Refining a minibinder against a Streptomyces GIY-YIG nuclease family protein

The target is a GIY-YIG nuclease family protein from Streptomyces.

Target sequence: MFYSVQTAQLRKSAEYLGTETFPGYCYVVLLPDETVKIGYSNTSETLQQRMKRLKRESEKDHGPGFEVLAVLPGGCAMEAVLHHRFYKSRIMGRGERFEFSDEIQDFLAAAPRLSLDLS

Starting binder sequence: MADFDFLPDLVRKVYEEGKKEGNPVITKESADKAISFYKRVKEKIESGELSPSPEDLDKDPDFNILISIIGDMLYDLFMNRLRKLQQ

The predicted pose of the binder on its target:
Amino acid sequence: MFYSVQTAQLRKSAEYLGTETFPGYCYVVLLPDETVKIGYSNTSETLQQRMKRLKRESEKDHGPGFEVLAVLPGGCAMEAVLHHRFYKSRIMGRGERFEFSDEIQDFLAAAPRLSLDLS
Amino acid sequence: MADFDFLPDLVRKVYEEGKKEGNPVITKESADKAISFYKRVKEKIESGELSPSPEDLDKDPDFNILISIIGDMLYDLFMNRLRKLQQ
């Protein structure tokens, strides 16, 4: 259904091949409506601001429940890889939202994470 | 219209990086299979059997397999990077 969209995501991932750097951040968050959002930020400062904004905006309509599930390195490249990996959990018409499926929960249980101060 | 002509070069780059790190999931067989499916899709487009539109490509079994192979290779490559960063 959305494999042609994944080619654009794969092109983003290719930009990091042959390099030793893995700049940027990829975040995986649980929203109060029990969906998962996978996105990216280029710096820790913009990541912190975005987490605060997402928490405020998502909890405005649904009450408390926002949770940062993981922060990974790799920015938009890691985001693209995870969007492809979890395409079966993708919510149609909401391109960065996913069901909080078993495959995502299994990934989070096993995945290495960055420890960041997000306060 | 989808542009996926970059995929053979991507496959080559992923294979070379996986080979250097000794990644057991990224194999010559997987890379060759991806190239084979790329060629099958291109032949169908050139003959007129398949439209290169997003809607038609998303329904094509060979295109689905092609994207899945490449995506799995990239996923395993990036997971290996994460493990190295944790050391």

All structures and binding effects described here are computed rather than measured.

The K13R/N64V/D76Y mutant looks like an improvement in predicted binding over the starting binder. In binder helix 1, K13 only grazes target L17, whereas arginine hydrogen-bonds to its backbone. In helix 4, V64 rests against target Y3 as asparagine did, and position 76 makes no lasting contact. The new bond may help, although the binder's N-terminus also gains contacts with target T7 and R11. This mutant becomes the current lead.

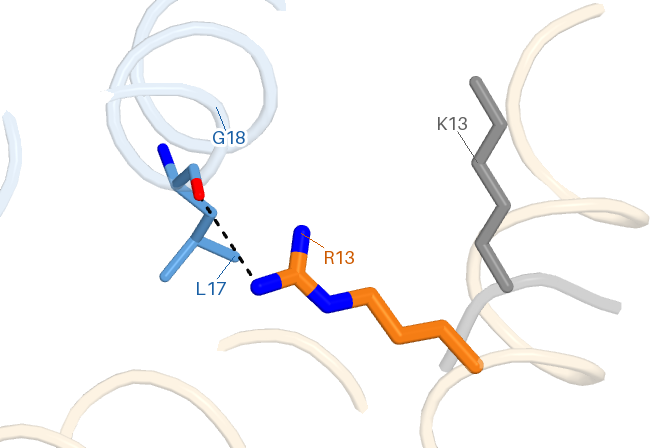
K13R near target L17 and G18, with the old side chain in gray, the new one in orange and target residues in blue. These views use one predicted model apiece and draw its polar contacts as dashes; a bond that most other predictions lack is treated as absent in the text.

With L74I/R81F/R83A, all in helix 4, the binder is predicted to bind far more weakly than the current lead. No reliable complex emerges. In the lead, L74 lies against target L10, S13 and A14, R81 hydrogen-bonds to the backbone of target L17 and T19, and R83 is peripheral. Phenylalanine cannot supply those bonds, a plausible cause of the decline.

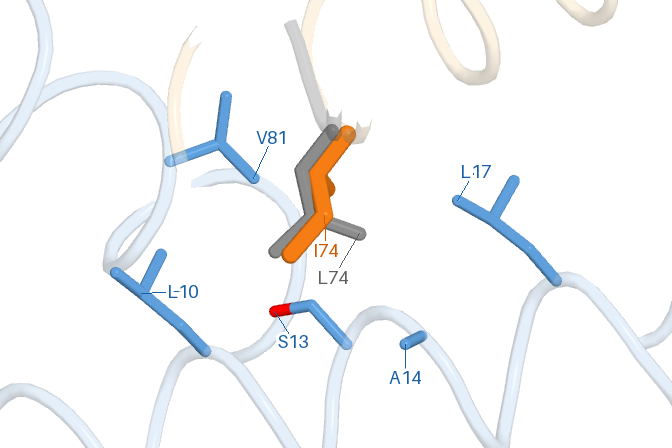
L74I with target L10, S13 and A14.

If D58E/G71Y/Y75F is tested, it should come out ahead of the current lead. G71, in helix 4, hardly reaches target H84. Tyrosine fills the space against target L10, A80, V81 and H84 and hydrogen-bonds to the backbone of target Q6, which probably accounts for much of the gain. F75 keeps the old tyrosine's contacts, while E58 in helix 3 trades packing against target Y3 for a bond to its backbone. All three mutations are carried forward.

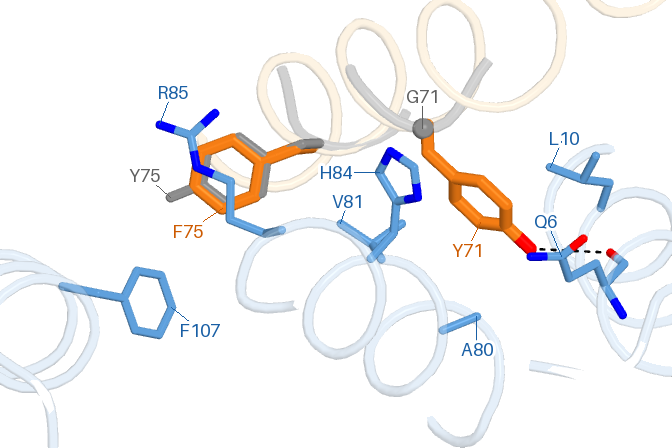
Y75F and G71Y with target L10, V81, H84 and F107.

Set against the current lead, F6L/E58S/F75L is modelled as much the weaker binder. F6, in helix 1, covers target T7, L10 and R11, but leucine only brushes R11. S58 loses the bond to target Y3, and L75 keeps target V81 and R85 while losing L82 and F107. The shorter side chains apparently leave these surfaces underfilled.

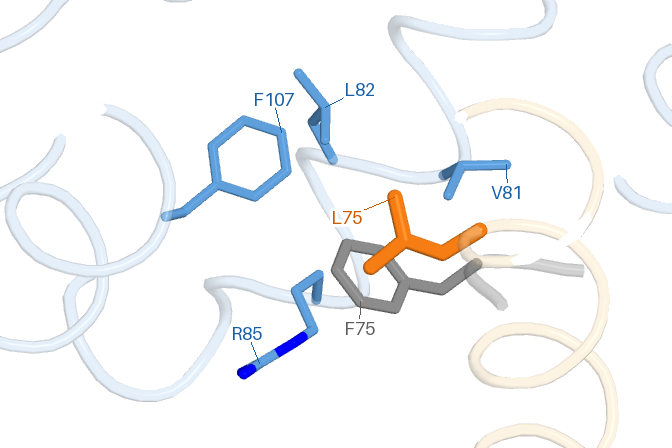
F75L with target V81, L82, R85 and F107.

Given E17V/Y71M/L82T, the binder will likely bind the target far worse. Valine cannot make the bond that E17, in helix 1, has regained with the backbone of target G18. M71 loses the Q6 bond and the A80 contact on the target, and T82 no longer reaches target F22 or M78. Reduced hydrophobic coverage along helix 4 is one reasonable explanation.

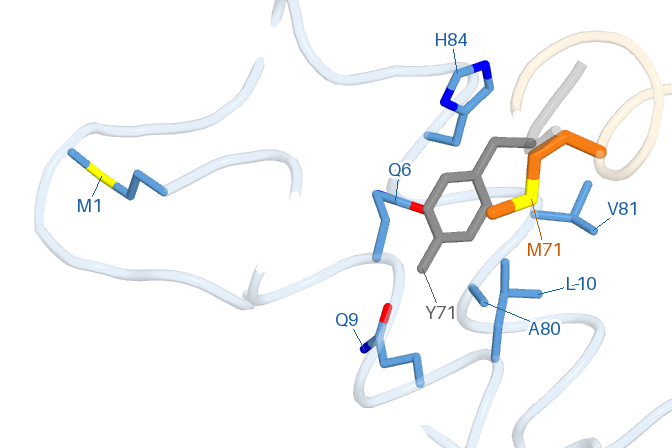
Y71M with target Q6, L10, A80, V81 and H84.

The Y71F/R81K/R83M mutant looks about even with the current lead in the predictions. F71 gives up the bond to target Q6 but preserves the ring's packing, suggesting that the hydroxyl is dispensable. K81 still bonds to the backbone of target Y16 and T19, though not T21, and M83 settles against target P112. The lead is unchanged.

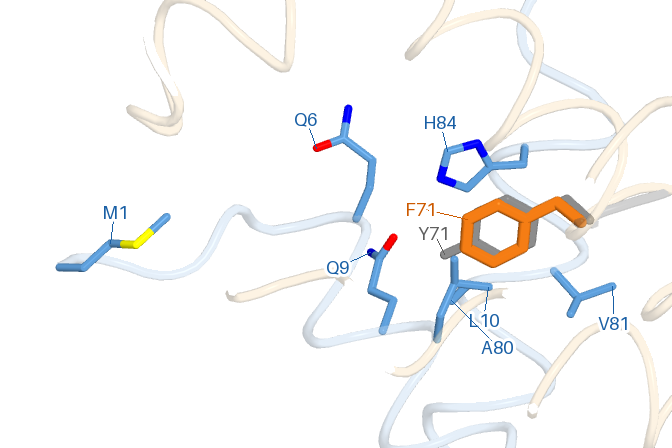
Y71F with target Q9, L10, A80, V81 and H84.

With D3E/P54I/L85M, computed binding is stronger than that of the current lead. In the binder's N-terminal loop, E3 loses aspartate's salt bridge to target R11, keeps its own backbone bond to that residue, and both touches and hydrogen-bonds to target T7. M85 rests on target P73, which leucine scarcely reached, while I54 in helix 3 gives up proline's contact with target Y3. Longer reach at both ends may explain the gain, and this mutant becomes the current lead.

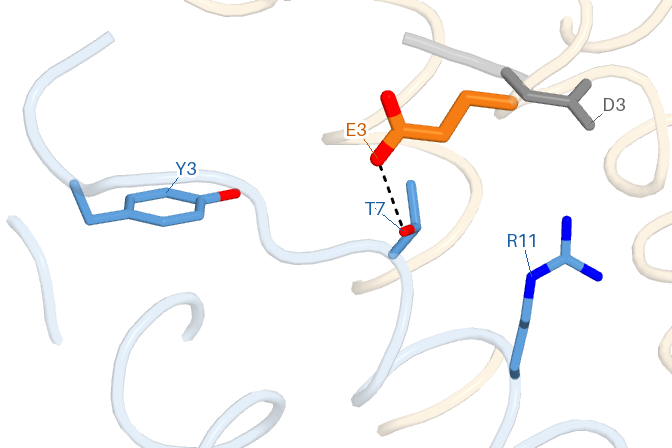
D3E with target Y3, T7 and R11.

In a test, Y38F/E43K/I45V would be expected to finish level with the current lead. These helix 2 positions make no lasting contact with the target before or after mutation, so even a charge reversal has little opportunity to matter. The lead stays.

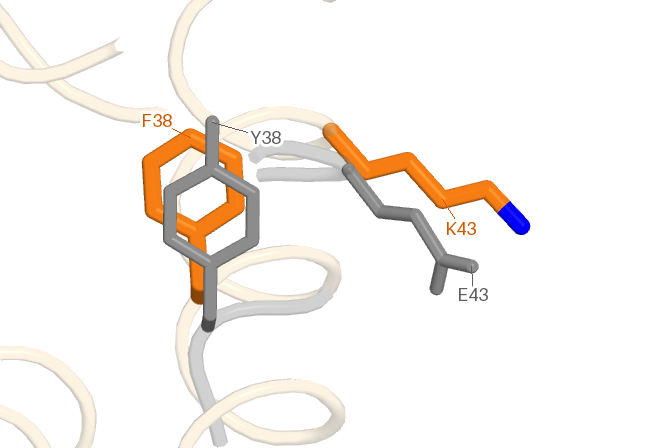
Y38F and E43K, with no target residue close enough to be drawn.

Compared with the current lead, D72E/L82I/Q86L is predicted to bind about the same. Position 72 contributes little either way. I82 keeps target F22, P73 and M78 and adds L72 and P112, while L86 exchanges glutamine's bond to the backbone of target R113 for contact with P112. Extra packing may offset the lost bond, but the mutations are not retained.

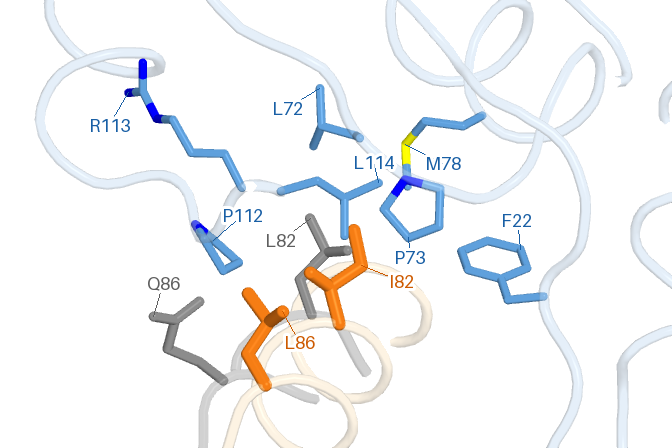
L82I and Q86L with target F22, P73, M78, P112 and R113.

If the binder receives S68E/I70M/F78T, it will likely bind much worse. The complex can no longer be modelled with confidence. S68 and I70 sit at the margins of the lead's interface, whereas F78, in helix 4, nestles among target S13, F22, A77, M78 and V81. A small polar threonine would fill that largely hydrophobic pocket poorly, making it the chief suspect.

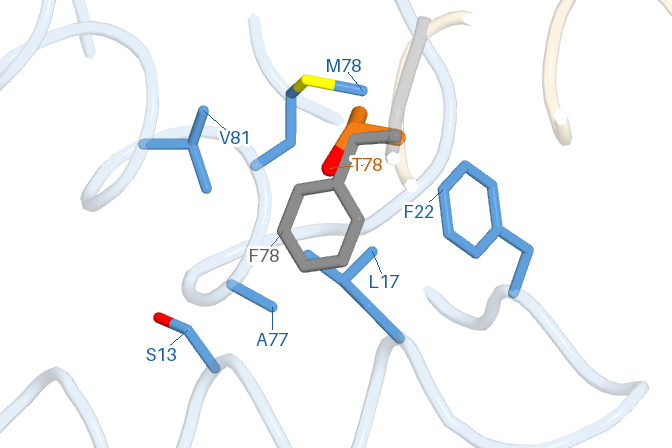
F78T with target S13, F22, A77, M78 and V81.

The Y76D/L82Y/M85G mutant looks like a large step backward in predicted binding. D76 loses the hydrogen bond that Y76 now makes to target R85. Y82 stays by target P73 but leaves F22 and M78, and G85 has no side chain to cover P73. The end of helix 4 seems to need well-fitting aliphatic groups.

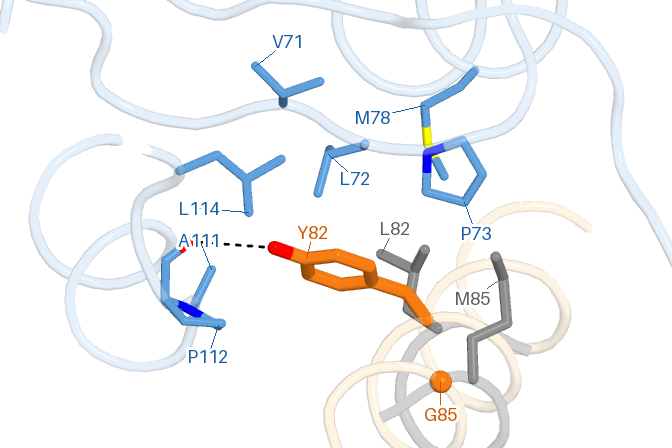
L82Y and M85G with target L72, P73, M78 and P112.

With F75A/F78M/R81K, modelled binding falls far below that of the current lead. A75 retains only a slight touch on target V81, abandoning target L82, R85 and F107. M78 reaches the same partners as phenylalanine, and K81 keeps only the bond to target T19. Since K81 was tolerated earlier, the emptied site at 75 is a likelier cause, though the lost ring at 78 may contribute.

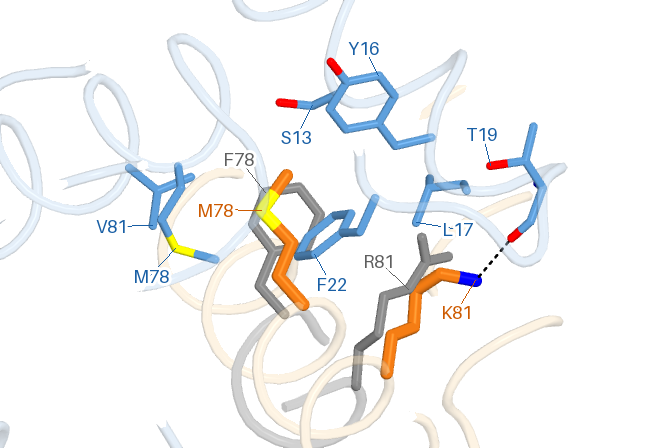
F78M and R81K with target S13, Y16, T19, F22 and V81.

If E3S/F78G/M85F is tested, it should come out far behind the current lead. No dependable binding mode is found. The mutations replace the binder's contacts with target T7 and P73 and strip the side chain from position 78. Glycine would both vacate the pocket beside target F22 and weaken the helix, probably the most damaging of these changes.

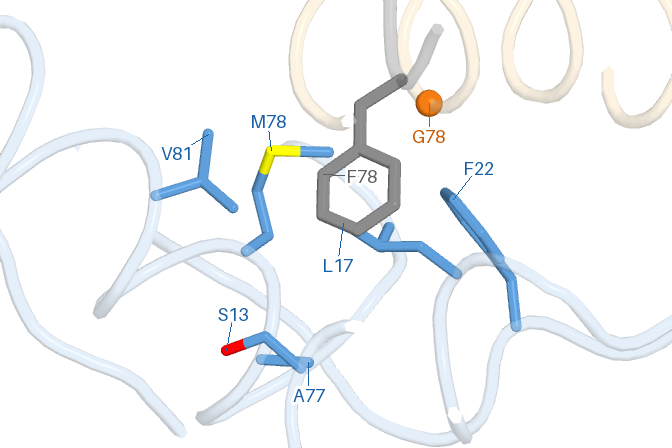
F78G with target S13, F22, A77, M78 and V81.

Relative to the current lead, L74V/Y76T/R81K is predicted to bind more weakly. V74 touches target V81 where leucine touched S13, and T76 loses the bond to target R85. K81 preserves the backbone bonds to target Y16, T19 and T21. This points toward the other two mutations, both beta-branched residues that are less favorable in a helix.

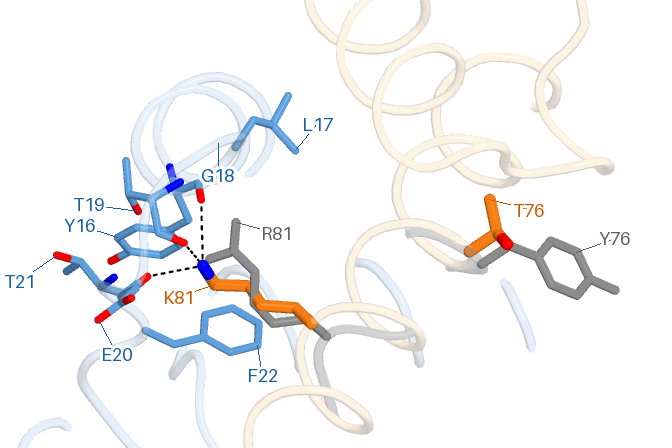
R81K and Y76T, shown with target Y16, T19, T21 and F22.

Given V14A/V64W/R81N, the binder will likely bind far worse. Its placement on the target becomes uncertain. In the lead, V14 in helix 1 touches target L17, and V64 touches target M1. Tryptophan may crowd the latter site, and asparagine is probably too short to replace arginine's bonds to the target backbone.

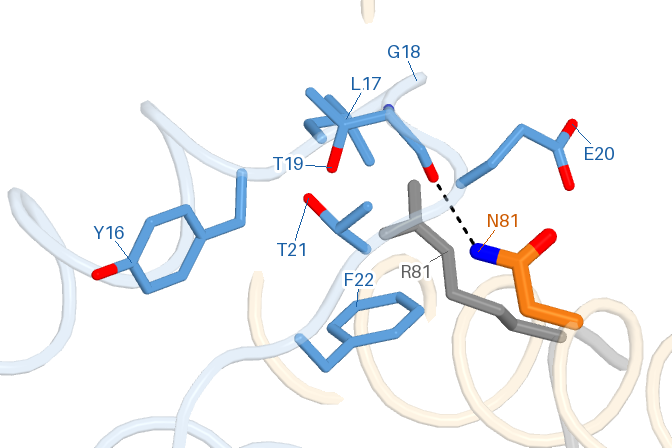
R81N with target Y16, T19, T21 and F22.

The F4S/S68L/Y71L mutant looks like a setback in computed binding. S4 loses phenylalanine's contact with target T7. L68 sits more firmly against target H84 than serine did, but L71 no longer reaches target Y3 or L10. The added contact apparently cannot compensate for removing two aromatic rings.

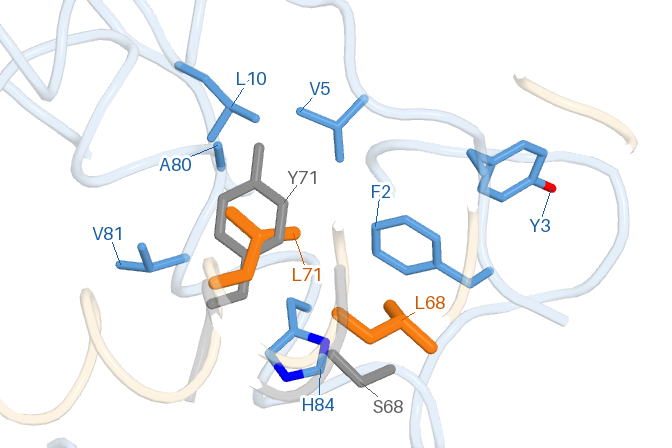
Y71L and S68L with target Y3, V5, L10 and H84.

With F6M/S68L/M85T, the binder is expected to bind more weakly than the current lead. M6 keeps target L10 and R11 but loses T7, and T85 lets go of target P73. L68 gains target V5, H84 and Y87, yet appears again in a weaker mutant, so added contacts need not mean a better design.

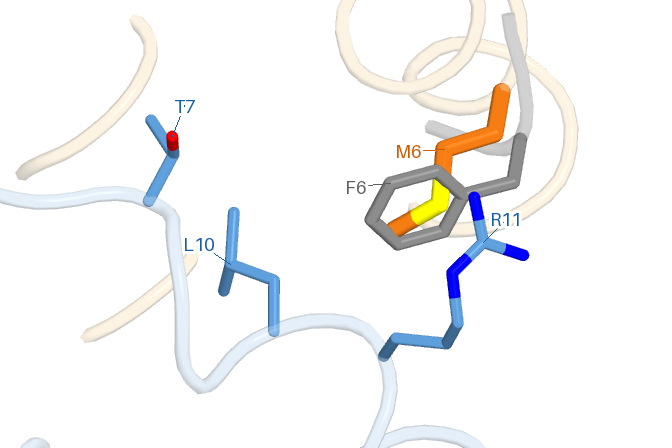
F6M with target T7, L10 and R11.

In a test, E17N/Y71F/R81Q should fall well short of the current lead. N17 loses the bond to target G18 and most of its contact with target L17. F71 preserves the ring's contacts, while Q81 keeps the backbone bond to target T19 but not those to Y16 and T21. As F71 was tolerated before, the loosened hold on this target loop is the likelier cause.

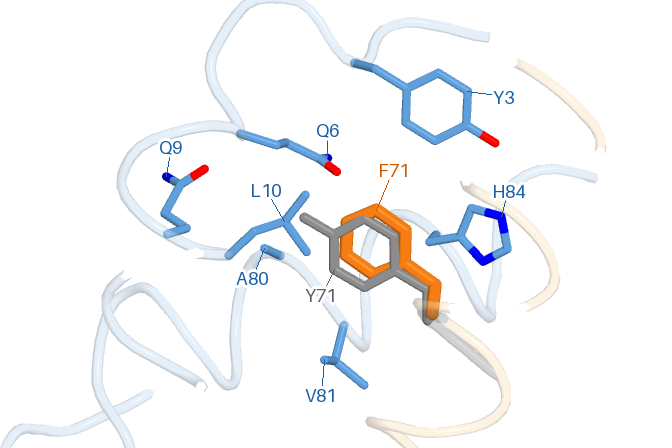
Y71F with target Y3, L10, A80, V81 and H84.

Against the current lead, E17K/F78H/M85R is modelled as far weaker. K17 still touches target L17 but loses the bond to G18, and R85 remains beside target P73. H78 hydrogen-bonds to target S13 and retains most of phenylalanine's neighbors, losing target A77. Placing polar groups against these hydrophobic surfaces may cost more than the new bond returns.

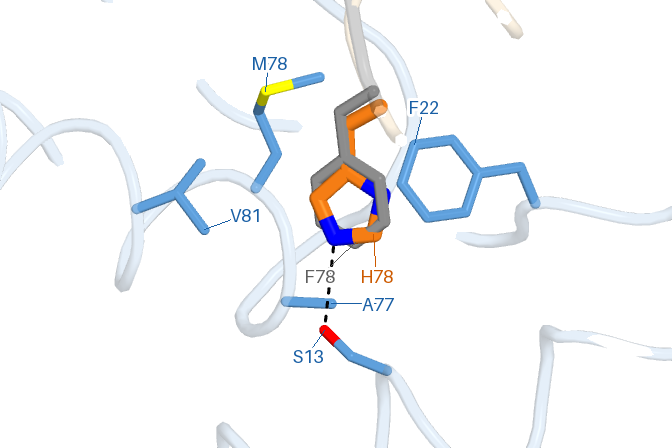
F78H with target S13, F22, A77, M78 and V81.

The best design overall is therefore the current lead, carrying D3E/K13R/P54I/D58E/N64V/G71Y/Y75F/D76Y/L85M. It is predicted to bind far better than the starting binder, with a confidently modelled interface.

Final binder sequence: MAEFDFLPDLVRRVYEEGKKEGNPVITKESADKAISFYKRVKEKIESGELSPSIEDLEKDPDFVILISIIYDMLFYLFMNRLRKMQQ

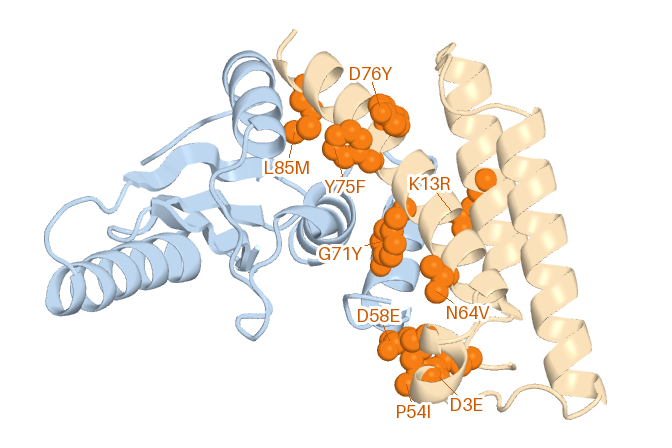
The final complex, with the target in pale blue, the binder in pale orange and side chains that differ from the start as orange spheres.

Because every mutant combines several changes, individual preferences remain inferences. The predictions favor an interface carried by three aromatic residues in binder helix 4: tyrosine or phenylalanine at 71 against target L10, A80, V81 and H84; phenylalanine at 75 against target V81, L82 and F107; and phenylalanine at 78 in the pocket by target F22 and M78. They also favor a long, positive side chain at 81, arginine or possibly lysine, to bond with the target backbone at Y16, T19 and T21.

Around this core, the favored binder has leucine at 74, leucine or isoleucine at 82 and methionine at 85, the last two covering target P73. Its E3, F4 and F6 engage target T7 and R11, while R13 and E17 hold the target backbone around L17 and G18. The tested helix 2 positions appear to matter little. The predictions argue against shrinking the aromatic anchors, making position 78 polar, or placing a short or uncharged residue at 81.